User: What is the target, and where does the antibody sit?

Reply: It is a dTDP-4-dehydrorhamnose 3,5-epimerase family protein from Alteromonadaceae. The site combines strands and loops, mainly in the sequence's latter half.

User: Here are the sequences, numbered sequentially along each chain, with HC for heavy and LC for light.

Target: MNVQYLKIDGAALINLERHCDGRGYFRRNYCALWMKEHGFSALPLQISESFNTHQFTLRGMHLQSAPHEEVKLVSCIKGKLFDVIIDLRPLSKSYLQSYWVELSEFDDLCLYVPKGVAHGFMTLVDNTIIEYKIFEGTYSPEHARGISWNDPVLDKIPWPAAPQVISERDSSYPFLSLCE

Starting Fv: VH: QVQLLESGGKLVKPGGSLRLSCAASGFTFKNYTMIWIRQAPGKGLEWISYIGAYLQRRIYADSLMGRFTISRDNAKNSLYLQMNSLRTEDTAVYYCARPYDYGTNDDDDDDDDEHWGQGTLVTVSS VL: DIVMTQSPLSLPVTPGEPASISCRSSQSLDNEFGVGELEWYLQKPGQSPQLLIYLASRRASGVPDRFSGSGSGTDFTLKISRVEAEDAGVYYCMQSFKLSYTFGGGTKVEIK

The predicted pose of the binder on its target:
């Protein structure tokens, strides 16, 4: 496993190792010892998946309020998605910095998202499944917060399309700067 | 070096129209939000409009009442302001600016700073 | 619109001494994450404005350490710890909390 540390403080892109032979492949998708050695949270409390029927389904931008903040490891187990994070920690040196990456079932990538960093994605093909490992905090939708996926602070994000599918909640998140 | 150069300011009669241009160089123009600000002679600063980088979302100050249109041509590294139904109170130096950049994957070098052009004078008078 | 009130309007300063400029808004500028959305600009004579401070307290790149911003809610302050001759000009605060973004009326800093 390899790590690319991101400009967003505490966030990382983790590369898994795929060992191939004539039968297929073996890949260790998670190693708590490796995570601990690299200063990451190492004990997942929940593992969840999100199935998305349609291409260009958007979910986000989400985080949970204190004290229910989440630390997440995000991967794509079927299909392909466009994943985006933004640092919303007020005291962070990387406050408002963003990062995007494509995740697919055919790559060996996981995105590590620390507390206070908002997460969202857009599916790039039908029947896309995203997996979350939650290390600190637990899924708690009553403590959900967010900003709009098209907030001006995300203007540099090359979203591949306008959302074709978006929930009422996700379409109604505010901008950081109020617009009337 | 980041450079912004406004042009097109001139004397125009009330009710007239004028198009301002801002030529950008020294950075990957298409990746940056751009804004227009104006300053009436002897007065303070007034924010006018904003155009996003990728989605090109356009936002305007309420005081413009739909008279101005911001646009960009990323192939020409150019920002535009179309001004219609001009009034004497629109007399000002007009600045284009690249706002502070918080950054993402494909940041241009380490230049996060806000940059302003030198401005172009628009005079609306009989 | 959010009204931005600066004080003083004029500030004569002896080189090497501190300066302080106040900006008050008609409503809180704190966003949902507790960050005051306020900027400070300097317009030197004959020049375009330049950004000094963003998000109330963060210095823009290349801005000297003698400049600092502070405040939250409705009350914000720009301080210059030791004024230099090159600091002369008109200082503006701007709120970026709500459209339309609005500037204060300006504070003219003059070197005695």
């Amino acid at each position: 496993m390899n790590v690319q540390y991101l400009k967003i403080d505490g966030a990382a892109l983790i590369n898994l190792e795929r060992h191939c032979d004539g039968r297929g492949y073996f890949r260790r998708n998670y190693c708590a010892l490796w995570m601990k050695e690299h200063g990451f949270s190492a004990l997942p409390l929940q593992i969840s998946e999100s199935f998305n029927t349609h291409q260009f389904t958007l979910r986000g931008m989400h985080l949970q309020s204190a004290p229910h903040e989440e630390v997440k490891l995000v991967s794509c187990i079927k299909g392909k998605l466009f994943d985006v994070i933004i640092d919303l920690r007020p005291l962070s040196k990387s406050y408002l910095q963003s990062y995007w990456v494509e995740l697919s079932e055919f790559d060996d990538l996981c995105l590590y998202v620390p507390k206070g960093v908002a997460h969202g994605f857009m599916t790039l093909v039908d029947n896309t499944i995203i997996e979350y490992k939650i290390f600190e905090g637990t899924y708690s939708p009553e403590h959900a917060r967010g900003i709009s996926w098209n907030d001006p602070v995300l203007d540099k994000i090359p979203w591949p399309a306008a959302p074709q599918v978006i929930s009422e909640r996700d379409s109604s998140y505010p901008f950081l700067s109020l617009c009337e | 070096q980041v450079q912004l150069l406004e042009s097109g300011g001139k004397l125009v009669k009330p009710g007239g129209s004028l198009r301002l241009s801002c030529a950008a160089s020294g950075f990957t123009f298409k990746n940056y939000t751009m804004i227009w600000i104006r300053q009436a002679p002897g007065k303070g600063l007034e924010w006018i409009s904003y155009i996003g980088a990728y989605l090109q979302r356009r936002i305007y100050a309420d005081s413009l009442m739909g008279r101005f249109t911001i646009s960009r041509d990323n192939a020409k590294n150019s920002l535009y302001l179309q001004m219609n139904s001009l009034r004497t109170e629109d007399t000002a130096v007009y600045y284009c600016a690249r706002p502070y950049d918080y950054g993402t994957n494909d940041d241009d070098d380490d230049d996060d700073d806000e940059h302003w052009g030198q401005g172009t004078l628009v005079t609306v008078s009989s | 619109d959010i009204v931005m009130t600066q004080s003083p309007l004029s500030l004569p300063v002896t080189p090497g001494e501190p300066a302080s400029i106040s900006c008050r808004s008609s409503q809180s500028l704190d966003n949902e994450f507790g960050v005051g959305e306020l900027e400070w600009y300097l317009q030197k004579p004959g020049q375009s404005p330049q950004l000094l401070i963003y998000l109330a307290s963060r210095r823009a790149s290349g801005v000297p350490d003698r400049f600092s911003g502070s405040g939250s809610g409705t009350d914000f302050t720009l301080k210059i710890s030791r004024v230099e001759a090159e600091d002369a000009g008109v200082y503006y605060c701007m709120q970026s909390f709500k459209l339309s973004y609005t500037f204060g009326g300006g504070t003219k800093v003059e070197i005695k």

What evidence do we have?

Reply: All structures and outcomes are computed, with no affinity measurements behind them. Each variant is compared with the template, the best design so far.

User: What about LC R58F? Arg58 hydrogen-bonds to the backbone of target Pro90 and Ser92.

Reply: The variant is a poorer predicted binder. Phe only grazes Pro90, and its ring cannot donate those hydrogen bonds, which probably explains the loss.

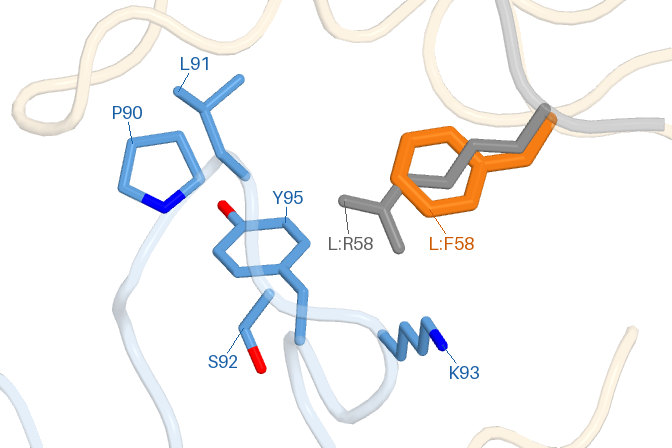
LC R58F near target Pro90 and Ser92, with the old side chain gray, the new one orange and target residues blue. In every panel, a dashed line is a polar contact in that particular model; the text counts only contacts that most of the models share.

User: And HC Y102L + N105V? Tyr102 rests on target Leu96, while Asn105 packs against Tyr99 and Trp100 and bonds to the latter's backbone.

Reply: That gives a much poorer predicted binder. Leu keeps Leu96, but Val retains only Tyr99, and HC Thr104 loses target Ser98 and Lys156. The loop's hold on this strand seems weakened, though neither substitution can be blamed alone.

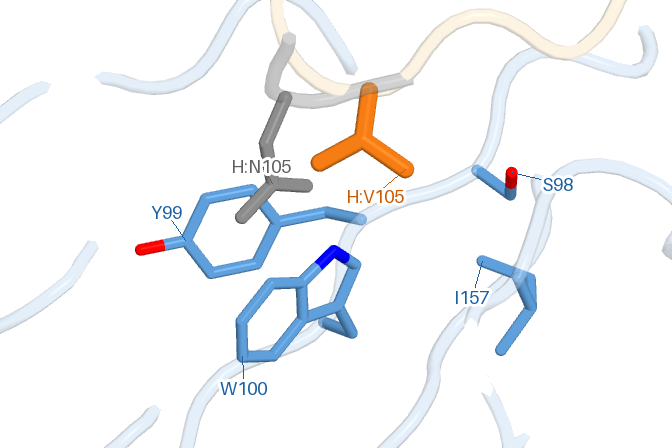
HC N105V beside target Ser98, Tyr99 and Trp100.

User: LC Ser96 just brushes target Ser177. What does S96T do?

Reply: Predicted binding is about the same. Thr bonds to Ser177 through its backbone, which needs no particular side chain. Ser stays.

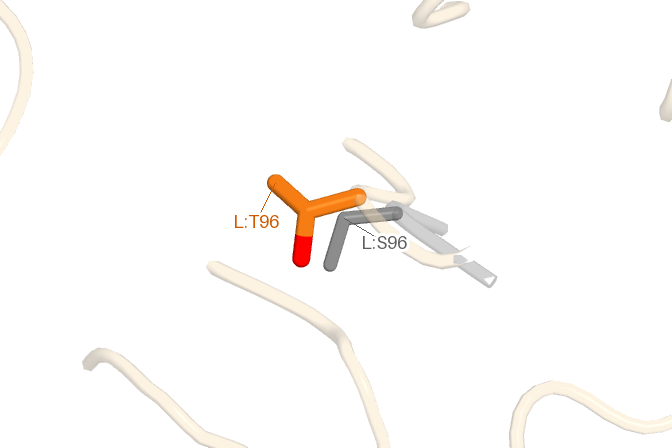
LC S96T, with no target residue close enough to draw.

User: How about HC R57P + Y102A? Arg57 bonds to the backbone of target Asn150, and Tyr102 leans on Leu96.

Reply: Together they make a far poorer predicted binder. Ala still meets Leu96, but Pro only skims Asp155 and the pose shifts. HC Tyr50 loses its bond to target Asp155, and LC Phe33 leaves target Ile147. Proline's rigidity, the lost hydrogen bond or the missing ring could each contribute.

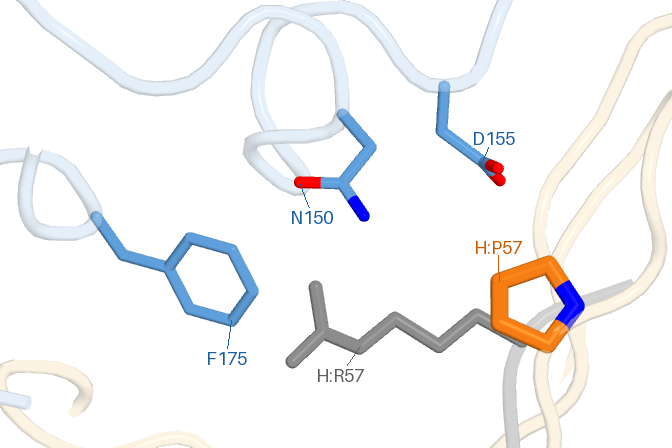
HC R57P near target Asn150 and Asp155.

User: HC Ala53 has slight contact with target Asp155. What happens with A53R?

Reply: It is a poorer predicted binder. Arg packs against target Lys156 and bonds to its backbone, but HC Tyr54 loses its backbone bond with Asp155. A bulky positive residue may fit badly beside that lysine.

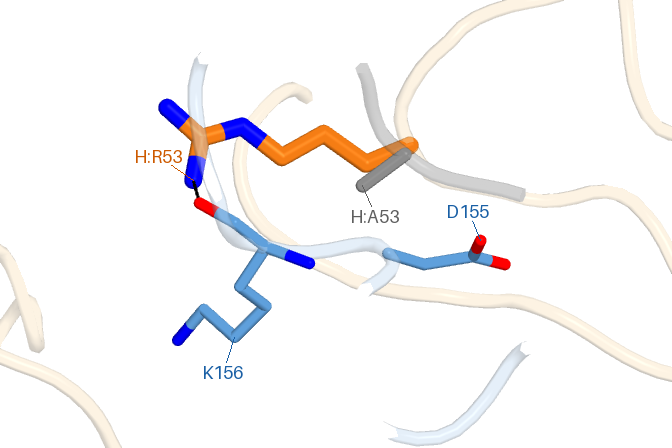
HC A53R beside target Asp155 and Lys156.

User: What of LC E37D + R58W? Glu37 bonds to target Ser177, and Arg58 to the Pro90 and Ser92 backbone.

Reply: The pair yields a poorer predicted binder. Both residues lose those bonds, with Asp only grazing Leu176 and Trp brushing Pro90, Ser92 and Lys93. This fits the earlier cost of a ring at 58, but Asp's share is unknown.

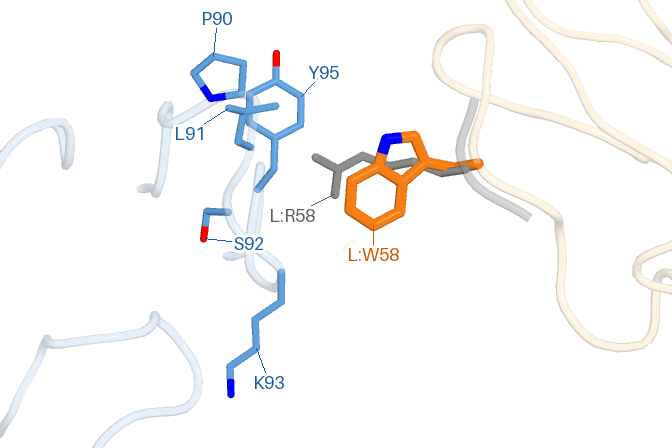
LC R58W near target Pro90, Ser92 and Lys93.

User: And LC F33E + L55G? Phe33 nestles among target Leu63, Leu88, Ile147 and Leu176, while Leu55 lies against Tyr95.

Reply: This is a far poorer predicted binder, with no reliable pose from which to read contacts. Putting a charge into a hydrophobic patch and deleting Leu's side chain are both plausible causes.

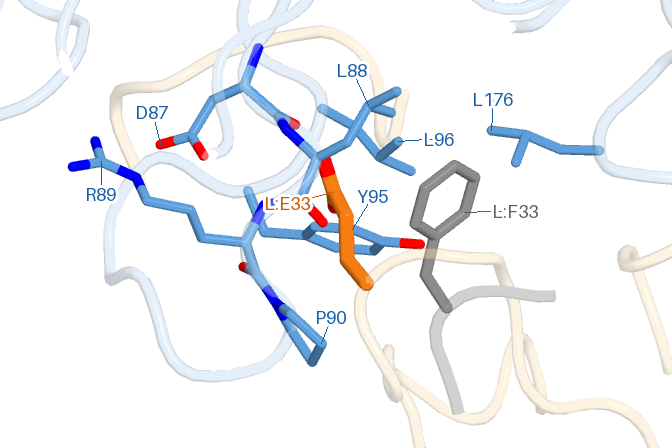
LC F33E laid onto the template's pose, near target Leu88, Tyr95 and Leu176.

User: HC Asn31 sits at the edge of target Lys156. How does N31D fare?

Reply: It is a comparable predicted binder and is not kept. Asp also hardly reaches Lys156, probably too little for its charge to help.

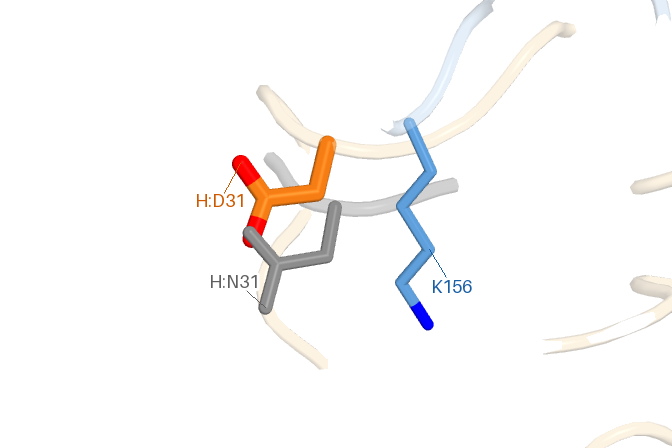
HC N31D near target Lys156.

User: What about LC E32K? Glu32 lightly contacts target Arg145, Gly146 and Pro174.

Reply: Predicted binding changes little, so Glu stays. Lys bonds to Arg145 through its own backbone, and charge appears to matter little here.

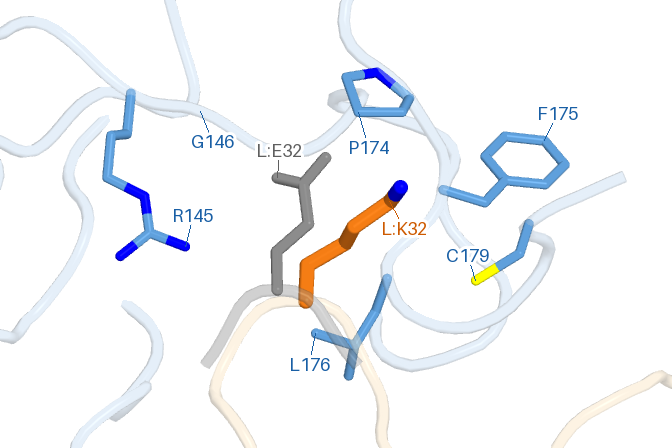
LC E32K near target Arg145, Gly146 and Pro174.

User: And HC T104S + LC N31D? Thr104 bonds to target Ser98's side chain and backbone and packs against Lys156. Asn31 bonds to target Tyr95.

Reply: The variant is a better predicted binder and becomes the template. Both residues keep those contacts, and Asp adds packing on Leu176. LC Glu32 gains a salt bridge with target Arg145, packing on Pro174 and a backbone bond with Leu176, while LC Glu37 releases Ser177. The light-chain loop may sit more snugly, but neither substitution is isolated.

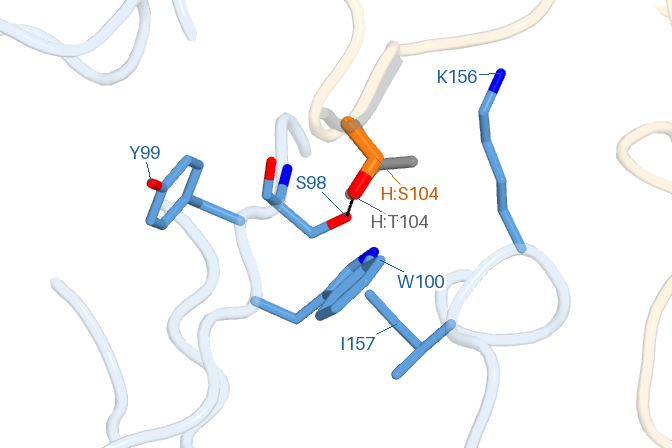
HC T104S beside target Ser98 and Lys156.

User: What does LC E32I do? Glu32 now has that salt bridge, packs on target Pro174 and Leu176, and bonds through its backbone to Arg145 and Leu176.

Reply: Out comes a better predicted binder, which takes over as the template. Ile gives up the salt bridge and Pro174 but keeps both backbone bonds and the Leu176 packing. HC Ser104 loses its bond to target Ser98's backbone. These losses don't explain a gain, though a nonpolar side chain may suit Leu176 better than Glu or Lys.

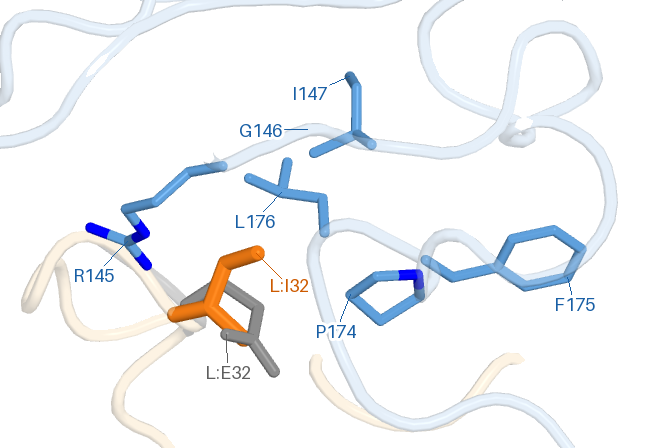
LC E32I near target Arg145, Pro174 and Leu176.

User: HC Tyr102 now packs on target Leu96 and Val153, with a bond from its backbone to Gln97. What about Y102F?

Reply: It is a similar predicted binder, and Tyr stays. Phe keeps only Leu96, while HC Asn105 gains a bond to target Trp100. The hydroxyl looks dispensable.

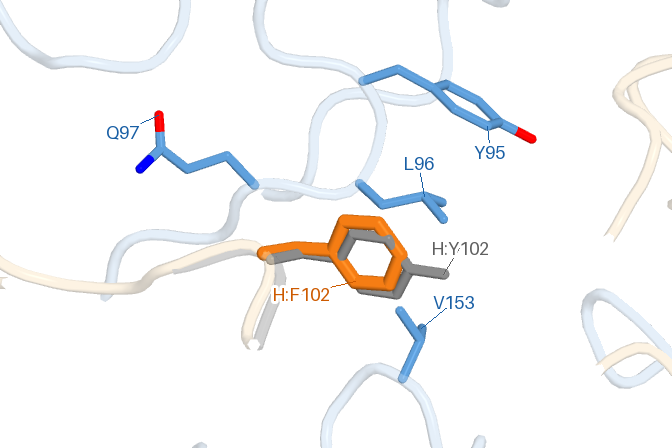
HC Y102F near target Leu96, Gln97 and Val153.

User: And HC Y32N, where Tyr32 grazes target Lys156?

Reply: Predicted binding is essentially level, and the template stands. Asn makes no lasting contact, suggesting a peripheral position.

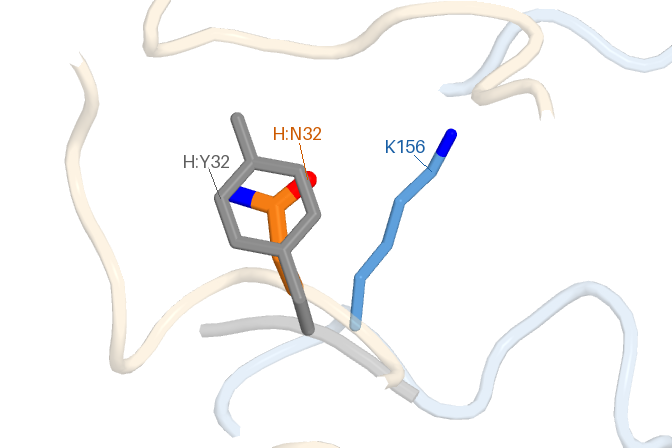
HC Y32N near target Lys156.

User: How about HC Y102F + LC S100P? Tyr102 contacts target Leu96, Val153 and Gln97, and Ser100 hydrogen-bonds to target Glu180.

Reply: That is a poorer predicted binder. Phe retains Leu96 and Gln97, but Pro has no stable contact, and LC Leu99 leaves target Pro152. Since Y102F alone is neutral, proline is the likelier cause, removing a hydroxyl and perhaps reshaping the loop.

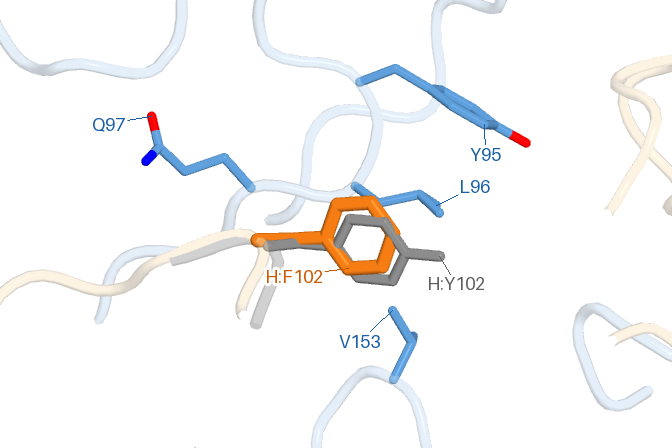
HC Y102F beside target Tyr95, Leu96 and Gln97.

User: LC Leu99 lies against target Pro152 and Cys179. What happens with L99F?

Reply: The result is an equivalent predicted binder, so Leu remains. Phe holds Pro152 but not Cys179, and either hydrophobic side chain seems adequate.

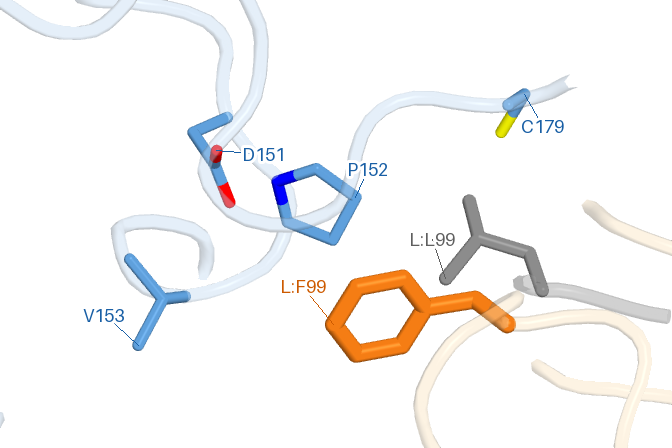
LC L99F near target Pro152 and Cys179.

User: And HC L55R + Y102F? In the template, Leu55 only brushes target Asn150, and Tyr102 meets Leu96, Val153 and Gln97.

Reply: Predicted binding stays about even, and neither is kept. Arg packs on target Trp149 and bonds to Asn150, while Phe keeps only Leu96. The new contacts bring no evident benefit, perhaps because burying a charge offsets them.

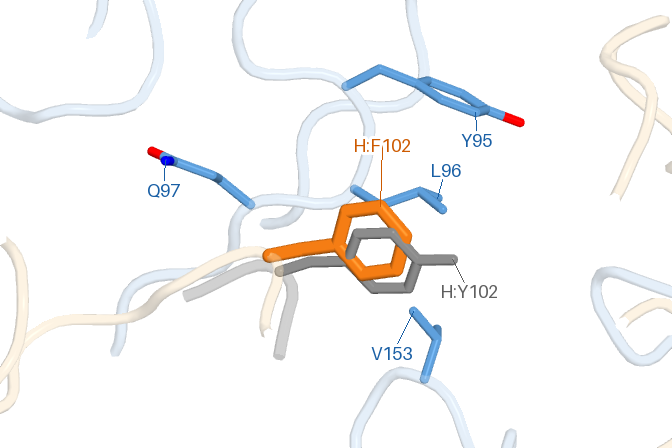
HC Y102F with target Leu96 and Val153.

User: Which design is best overall?

Reply: The one carrying HC T104S + LC N31D + LC E32I, a far better predicted binder than the start, with a confidently modelled interface.

Final Fv: VH: QVQLLESGGKLVKPGGSLRLSCAASGFTFKNYTMIWIRQAPGKGLEWISYIGAYLQRRIYADSLMGRFTISRDNAKNSLYLQMNSLRTEDTAVYYCARPYDYGSNDDDDDDDDEHWGQGTLVTVSS VL: DIVMTQSPLSLPVTPGEPASISCRSSQSLDDIFGVGELEWYLQKPGQSPQLLIYLASRRASGVPDRFSGSGSGTDFTLKISRVEAEDAGVYYCMQSFKLSYTFGGGTKVEIK

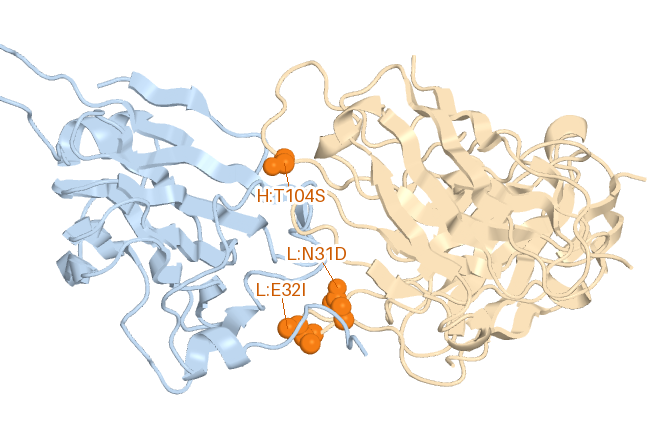
The final complex, with target pale blue, binder pale orange and changed side chains as orange spheres.

User: So what does this target want from a binder?

Reply: The predictions favor hydrophobic cover from the light chain: Phe33 against target Leu63, Leu88 and Ile147, Ile32 against Leu176, Leu55 against Tyr95, and Leu or Phe at 99 against Pro152. Around these, they favor LC Arg58 bonding to the target's Pro90 and Ser92 backbone, and LC Ser100 to Glu180.

On the heavy chain, they favor Tyr or Phe at 102 on target Leu96, Asn105 along Tyr99 and Trp100, and Arg57 by Asn150 and Asp155. HC Ser104 at target Ser98 and LC Asp31 at Tyr95 are favored as a pair. HC Asp101 forms a salt bridge with target Lys156, but its importance is untested.

They disfavor rings at LC 58, Arg at HC 53 and probably Pro at LC 100. The largest predicted losses come from paired substitutions, so the individual culprits remain uncertain. Those combinations to avoid are LC F33E + L55G, HC Y102L + N105V and HC R57P + Y102A.